# An antibody Fv at the cysteine loops of an archaeal elongation factor

An arginine sits between two cysteines in a short loop of this transcription elongation factor from Thermoprotei. That loop, a second cysteine loop, nearby strands and a helix form the site addressed by an antibody Fv. All structures and outcomes here come from computation, not from binding measurements.

Target sequence: MGKVFLVGDSLGRRRRGRRIRPRPKRKLPEIFQCPRCGEETVSVSKDKKLGVIKVICSNCGLSYQFEPNPYLHPVDYYSRFIDKFEESATGGLSIESKKVST

Starting Fv: VH: EVKLQESGGGLVQPGGSMKLSCVASGFDISDAFLSWVRQSPEKGLEWVAEIKNKDLNYATHYAESVKGKFIISRDDSKSRLYLQMNSLRAEDTGIYYCVLREGKIPMQDYWGQGTSVTVSS VL: DIQLTQSPAFMAASPGEKVTITCSVSSSSSSSSVHWYQQKSETSPKPWIYGTNNLASGVPVRFSGSGSGTSYSLTISSMEAEDAATYYCQQLRRGHTTFGGGTKLEIK

Co-folded model of the target and the binder:
């Protein structure tokens, strides 16, 4: 089972000057901004059948897959997703298309 | 090369029904979002409906103008997208494009050549 | 509902002129972006600019896109005859896609 990412963790209420450990709460999906469409619709999930982490924008469909790493959090996969987008966007505007402009 | 080919258009009477089909070749559509967009001189380009992929449970979205009348569906094993159109009216007349939105960069929206639908007595 | 209003609806430009086409969005999220499509007579629309300012593959560098919030534009730094076409802006929000009304650009 992949890591369930958290958005804005809910902390338990403190009791009378002592800290109590927060009880586990239903995890809220952590949602990120899509670099392609601009909407806050990017989520990180584990595909158990394929054994990969899927990062997908539910609005426009931009998606990448990553190998699971037990030390990475959803925000780390989101960072890799952004890197992949920027890398691909630069490659999509290759030097060849700039030279063909005249 | 990704290629989309629509079929099923033609002339239909008001109140009638028609089913459009689109076949994709050169691409595995299973991860793509698929949609129908229509075009008329009066309204220009008008999005009609979209169906998401398996990861999003094939969720469907419809333009308000067609909600309750049209049904979008897909068959990934046959590389096909469908649009069932019911209770057709004159304002549904136009060229209907099959559109595939790829999830990789650069943005690659693939459009078919369109199939003509005319709703007329 | 989101509405996209393009301006102008029609425009003619001489070779070498700078062309600017605008797209106004009726409501914004601070994170929005706009896509642009080029359509020539008798053909289907082609992706042209995505994510506001990224050129699609094969698009000449004389094209650029900009904007944020509710105001977006497509600019041609120097008009060429092959740029005559209809341009549509588009936004995908809240599970819906919306197109602008189009700008028909002709060469003088």

Binder residues carry H: or L: for the heavy or light chain and are numbered sequentially along each. Target residues have no prefix.

At the start, H:M107 and L:Y50 lie against that arginine, R36. H:F33 covers S58, C60 and G61 at the second loop, while H:I105 rests on L62 and the helix residues F85 and S88. Each mutant is made from the best design so far, called the template, and compared with it.

## The heavy-chain loops

The first mutant, H:K104T in CDR-H3, is predicted to be harmless, with no real gain. The lysine only grazes R36, whereas the threonine hydrogen-bonds to Y64 through its backbone in a shifted pose. Neighboring H:I105 gains a backbone bond to R36 but leaves S88, so the changes may offset one another. The template stays.

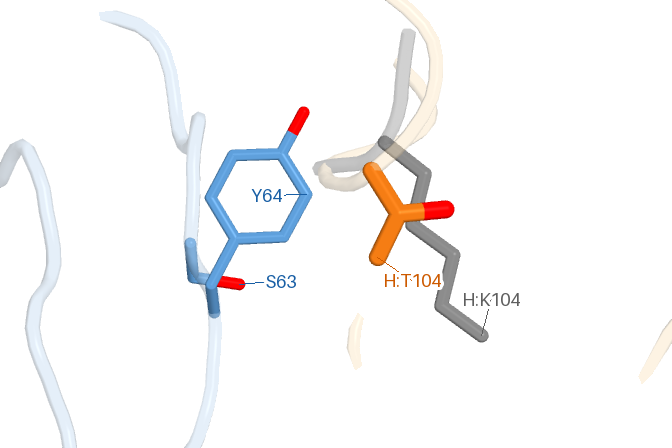
H:K104T near S63 and Y64, with the old side chain gray, the new one orange and target residues blue. Each close-up shows one of several predicted models, with close polar atoms joined by dashes; the text goes by what most predictions agree on, which may be fewer bonds.

H:L56M in CDR-H2 is expected to leave affinity about the same. Leucine lies against S58, and the longer, more flexible methionine also reaches I56 as the pose shifts. The added reach brings no evident advantage, and leucine is kept.

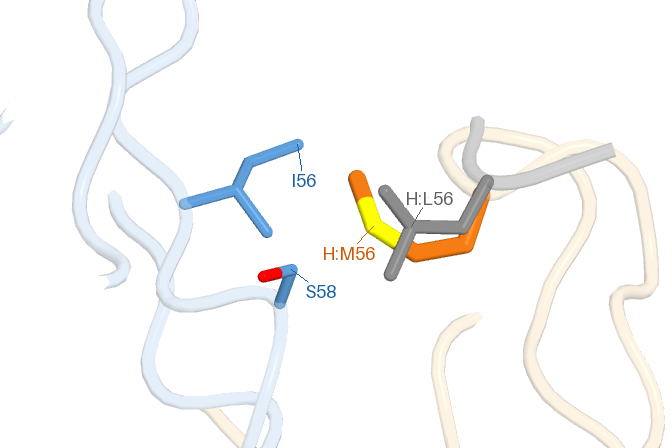
H:L56M beside I56 and S58.

With H:K52T, also in CDR-H2, the Fv is predicted to bind neither better nor worse. Lysine hydrogen-bonds to the backbone of S58 and N59, while the short threonine finds no lasting partner. The pose adjusts, bringing H:L56 onto I56 and H:R101 against the like-charged R36. The lysine's bonds seem dispensable, perhaps because water competes for them, but the edit is not adopted.

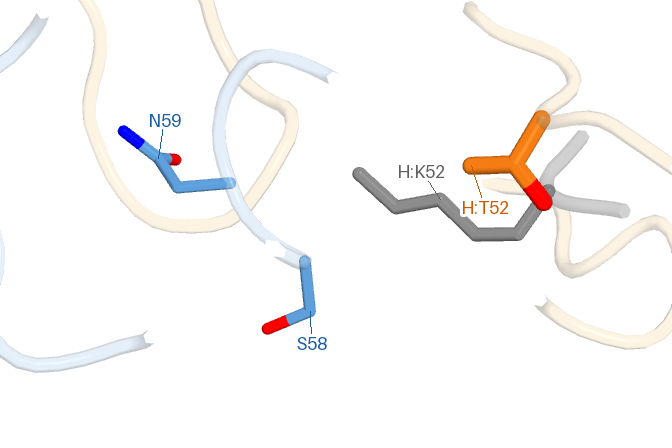
H:K52T beside S58 and N59.

## CDR-L2 and the helix

L:N54Y is expected to enhance affinity greatly. The small, polar asparagine scarcely reaches A89 and L93, whereas tyrosine lies against both and against F85. A broad aromatic ring suits this nonpolar patch, and burying it is the likely source of the gain. Elsewhere, L:L55 meets S94, L:V61 meets I95, and L:R93 forms a salt bridge with E39. This mutant becomes the template.

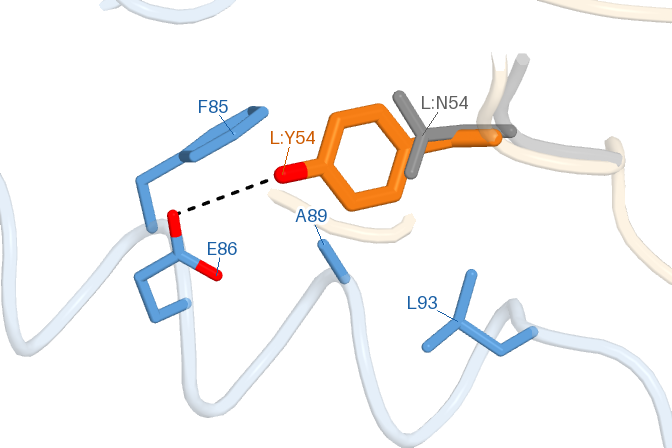
L:N54Y among F85, E86, A89 and L93.

## The strands and cysteine loops

Together, H:D55N in CDR-H2 and H:E102K in CDR-H3 are predicted to be very harmful. Asparagine still touches I56, but replaces the aspartate's salt bridge to K54 with a hydrogen bond. H:K102 keeps the backbone bond that glutamate made to R36. Both edits make the binder more positive near basic target residues, a plausible cost that cannot be assigned to either alone. Neither is kept.

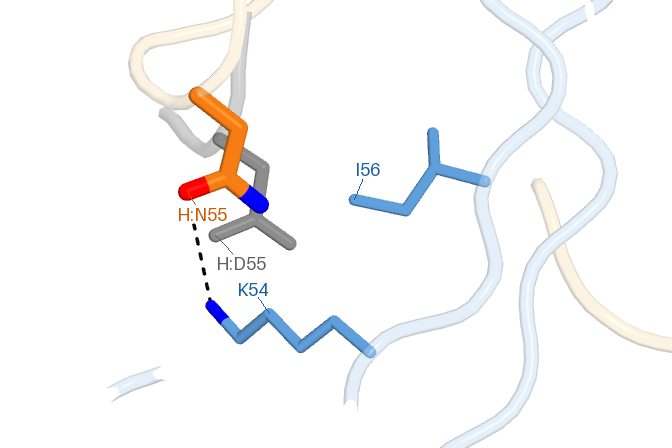
H:D55N beside K54 and I56.

The mutant combining H:F33Y in CDR-H1 with H:P106Y in CDR-H3 is predicted to bind far worse. H:Y33 still covers S58, C60 and G61 and adds a hydrogen bond to the C57 backbone. H:Y106 presses on S88, which proline only brushed. These contacts do not explain the loss, although burying a hydroxyl or removing proline's restraint on the loop could be costly. The template is unchanged.

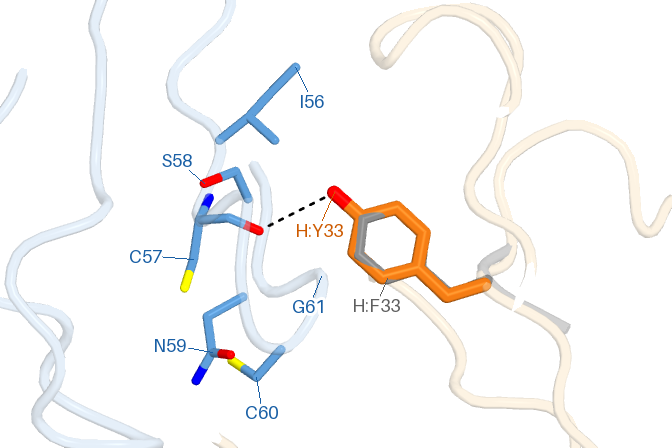
H:F33Y against the target segment from I56 to G61.

L:S33W in CDR-L1 is predicted to make little difference. Serine touches C37 and shares a backbone hydrogen bond with it. Tryptophan preserves both and spreads over Q33, P35, R36 and G38. The pose shifts, however, and H:E102 loses its bond to R36 while L:Y54 leaves L93. The large ring seems to trade contacts in one place for contacts in another, and serine stays.

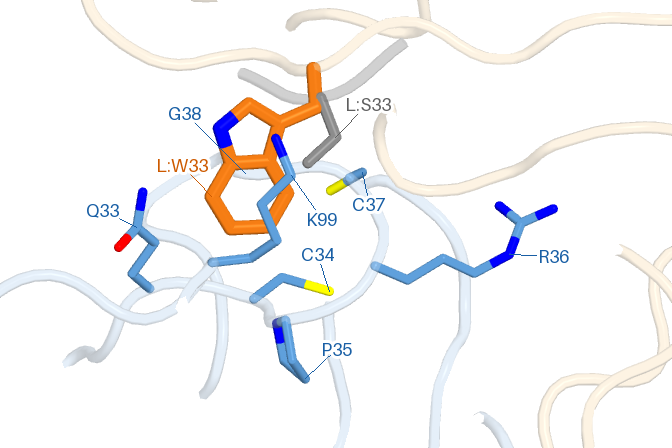
L:S33W along the target loop from Q33 to G38.

On its own, H:F33L is expected to reduce affinity. Leucine keeps C60 and G61 but no longer reaches S58, and L:Y54 slips off L93. A flat ring probably covers this backbone-rich turn better than a smaller, branched side chain does. Phenylalanine is retained.

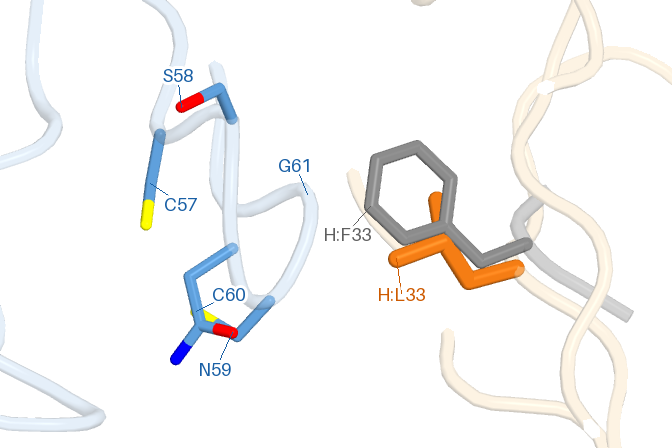
H:F33L beside S58, C60 and G61.

Pairing H:E102V with L:L92Y in CDR-L3 gives a mutant predicted to bind worse. Valine keeps the backbone bond to R36, and tyrosine, like leucine, touches C60 and bonds to N59 through its backbone. These conserved contacts offer no explanation. The loss of an acid near a basic surface may matter, as may the approach of H:K54 to the like-charged K49. Both edits are set aside.

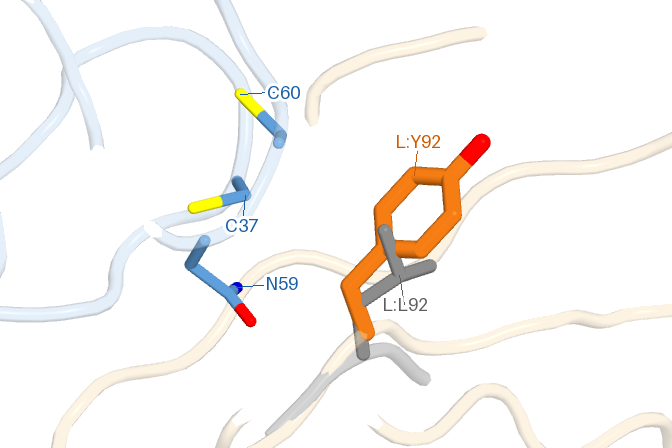
L:L92Y beside C37, N59 and C60.

## The helix face and R36

H:I105F in CDR-H3, combined with the reversion L:Y54N, is predicted to be harmful. Phenylalanine keeps F85 and S88 but gives up the isoleucine's contact with L62 and its backbone bond to Y64. Asparagine leaves L93 and only skims F85 and A89. Given the earlier result at L:54, the reversion could account for the loss, so the effect of H:F105 remains uncertain. The template stands.

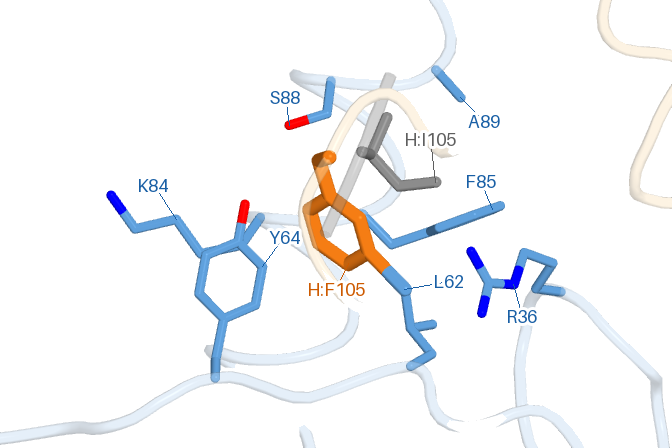
H:I105F among L62, Y64, F85 and S88.

Two edits in CDR-L2, L:G51R and L:L55D, are together expected to reduce affinity sharply. Where glycine barely met R36, arginine lies against P35 and R36 and bonds to the P35 backbone. Aspartate gives up the leucine's contact with S94 and only grazes S97 and K98. The pose shifts, and L:Y54 loses F85 and L93. The new bulk may pry the loop off the helix, though either edit could contribute. Neither is carried forward.

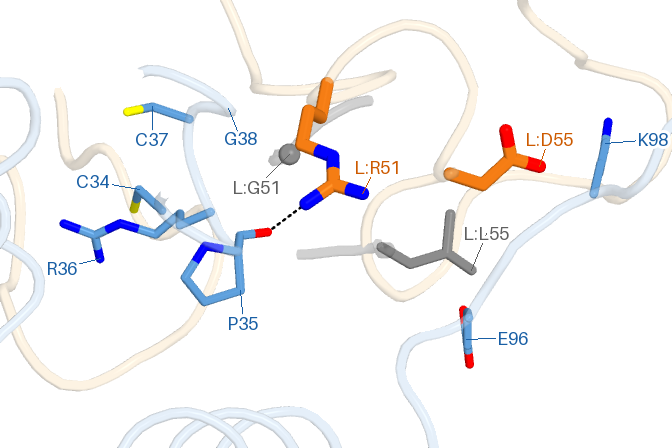
L:G51R and L:L55D with P35, R36, E96 and K98.

A mutant carrying H:G103S in CDR-H3 and L:Y54I is predicted to bind worse. Serine preserves the glycine's backbone hydrogen bond with S63. Isoleucine touches F85 but falls short of A89 and L93, which suggests that this patch needs reach as well as nonpolar character. The serine's own effect is not isolated, and the template is kept.

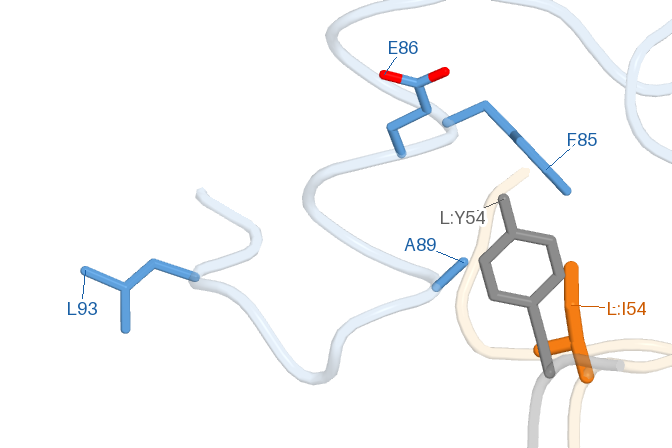
L:Y54I beside F85, A89 and L93.

L:G51D alone is predicted to be very harmful. Aspartate presses on R36, which glycine hardly touched, but forms no salt bridge. The pose moves, H:E102 loses its bond to R36, and H:R101 leaves C60. Since side chains of either charge here accompany a shifted pose and a large loss, lack of room or a need for glycine's backbone flexibility is a likelier cause than charge. Glycine stays.

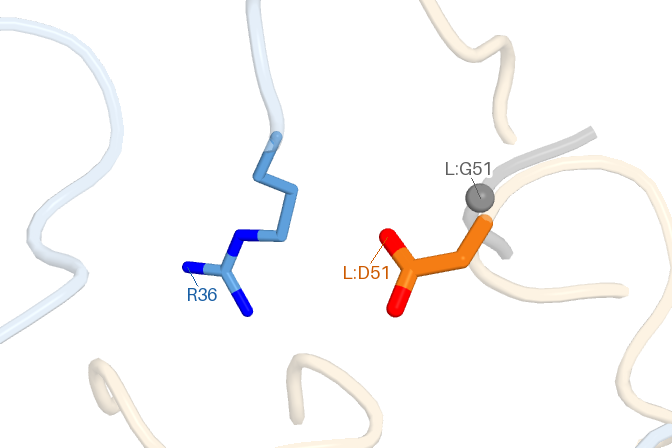
L:G51D beside R36, with the old binder laid onto the new pose.

## Target backbone and the flanking strands

H:G103V together with L:S33N is expected to enhance affinity. Valine keeps the backbone bond with S63 and adds contact with G61. Asparagine retains the serine's hold on C37 and adds hydrogen bonds to the backbone of P35 and R36, a natural role for an amide. H:F33 leaves S58, H:K52 releases N59, and the salt bridge from L:R93 to E39 is lost, so none of these appears essential. The credit cannot be divided between the edits, and both enter the template.

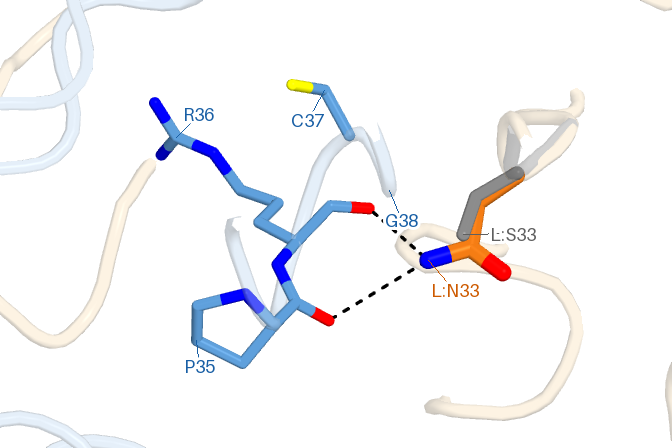
L:S33N beside P35, R36, C37 and G38.

With H:D55G in CDR-H2 and H:R101S in CDR-H3, the Fv is predicted to bind far worse. Glycine loses both the salt bridge to K54 and the contact with I56. Serine cannot replace the arginine's hydrogen bond to the C60 backbone. Both mutants lacking H:D55 fare badly, which suggests that its salt bridge outweighs repulsion from nearby D47, although each carries another edit. The template is retained.

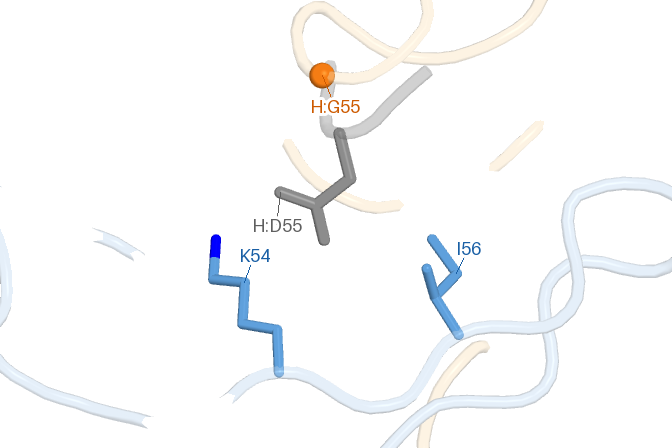
H:D55G beside K54 and I56.

## The assembled interface

The best design carries L:N54Y, H:G103V and L:S33N. Its interface is modelled with confidence, and it is predicted to bind far better than the starting Fv.

Final Fv: VH: EVKLQESGGGLVQPGGSMKLSCVASGFDISDAFLSWVRQSPEKGLEWVAEIKNKDLNYATHYAESVKGKFIISRDDSKSRLYLQMNSLRAEDTGIYYCVLREVKIPMQDYWGQGTSVTVSS VL: DIQLTQSPAFMAASPGEKVTITCSVSSSSSSSNVHWYQQKSETSPKPWIYGTNYLASGVPVRFSGSGSGTSYSLTISSMEAEDAATYYCQQLRRGHTTFGGGTKLEIK

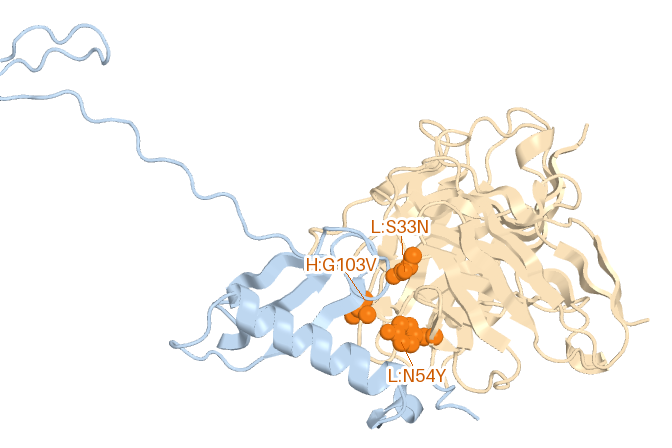
The final complex, with the target pale blue, the binder pale orange and side chains that differ from the start as orange spheres.

## What the target asks of a binder

The predictions most clearly favor a large aromatic side chain at L:54, where tyrosine covers F85 and A89. They also prefer phenylalanine to leucine at H:33, over C60 and G61, and glycine at L:51, beside R36.

Evidence from paired edits is less direct. It favors valine at H:103 together with asparagine at L:33, which respectively touch G61 and bond to the backbone of the R36 loop. It also supports keeping an acid at H:55 opposite K54, glutamate at H:102, arginine at H:101 for the C60 backbone, and isoleucine at H:105 against L62 and F85. H:52, H:56 and H:104 tolerate the substitutions tried.

The changes to avoid are crowding R36 from L:51, shrinking the rings at L:54 and H:33, and probably stripping acids from the heavy-chain loops. Extra contact alone is not enough, since the bulky L:W33 covers more of its target loop with no predicted gain.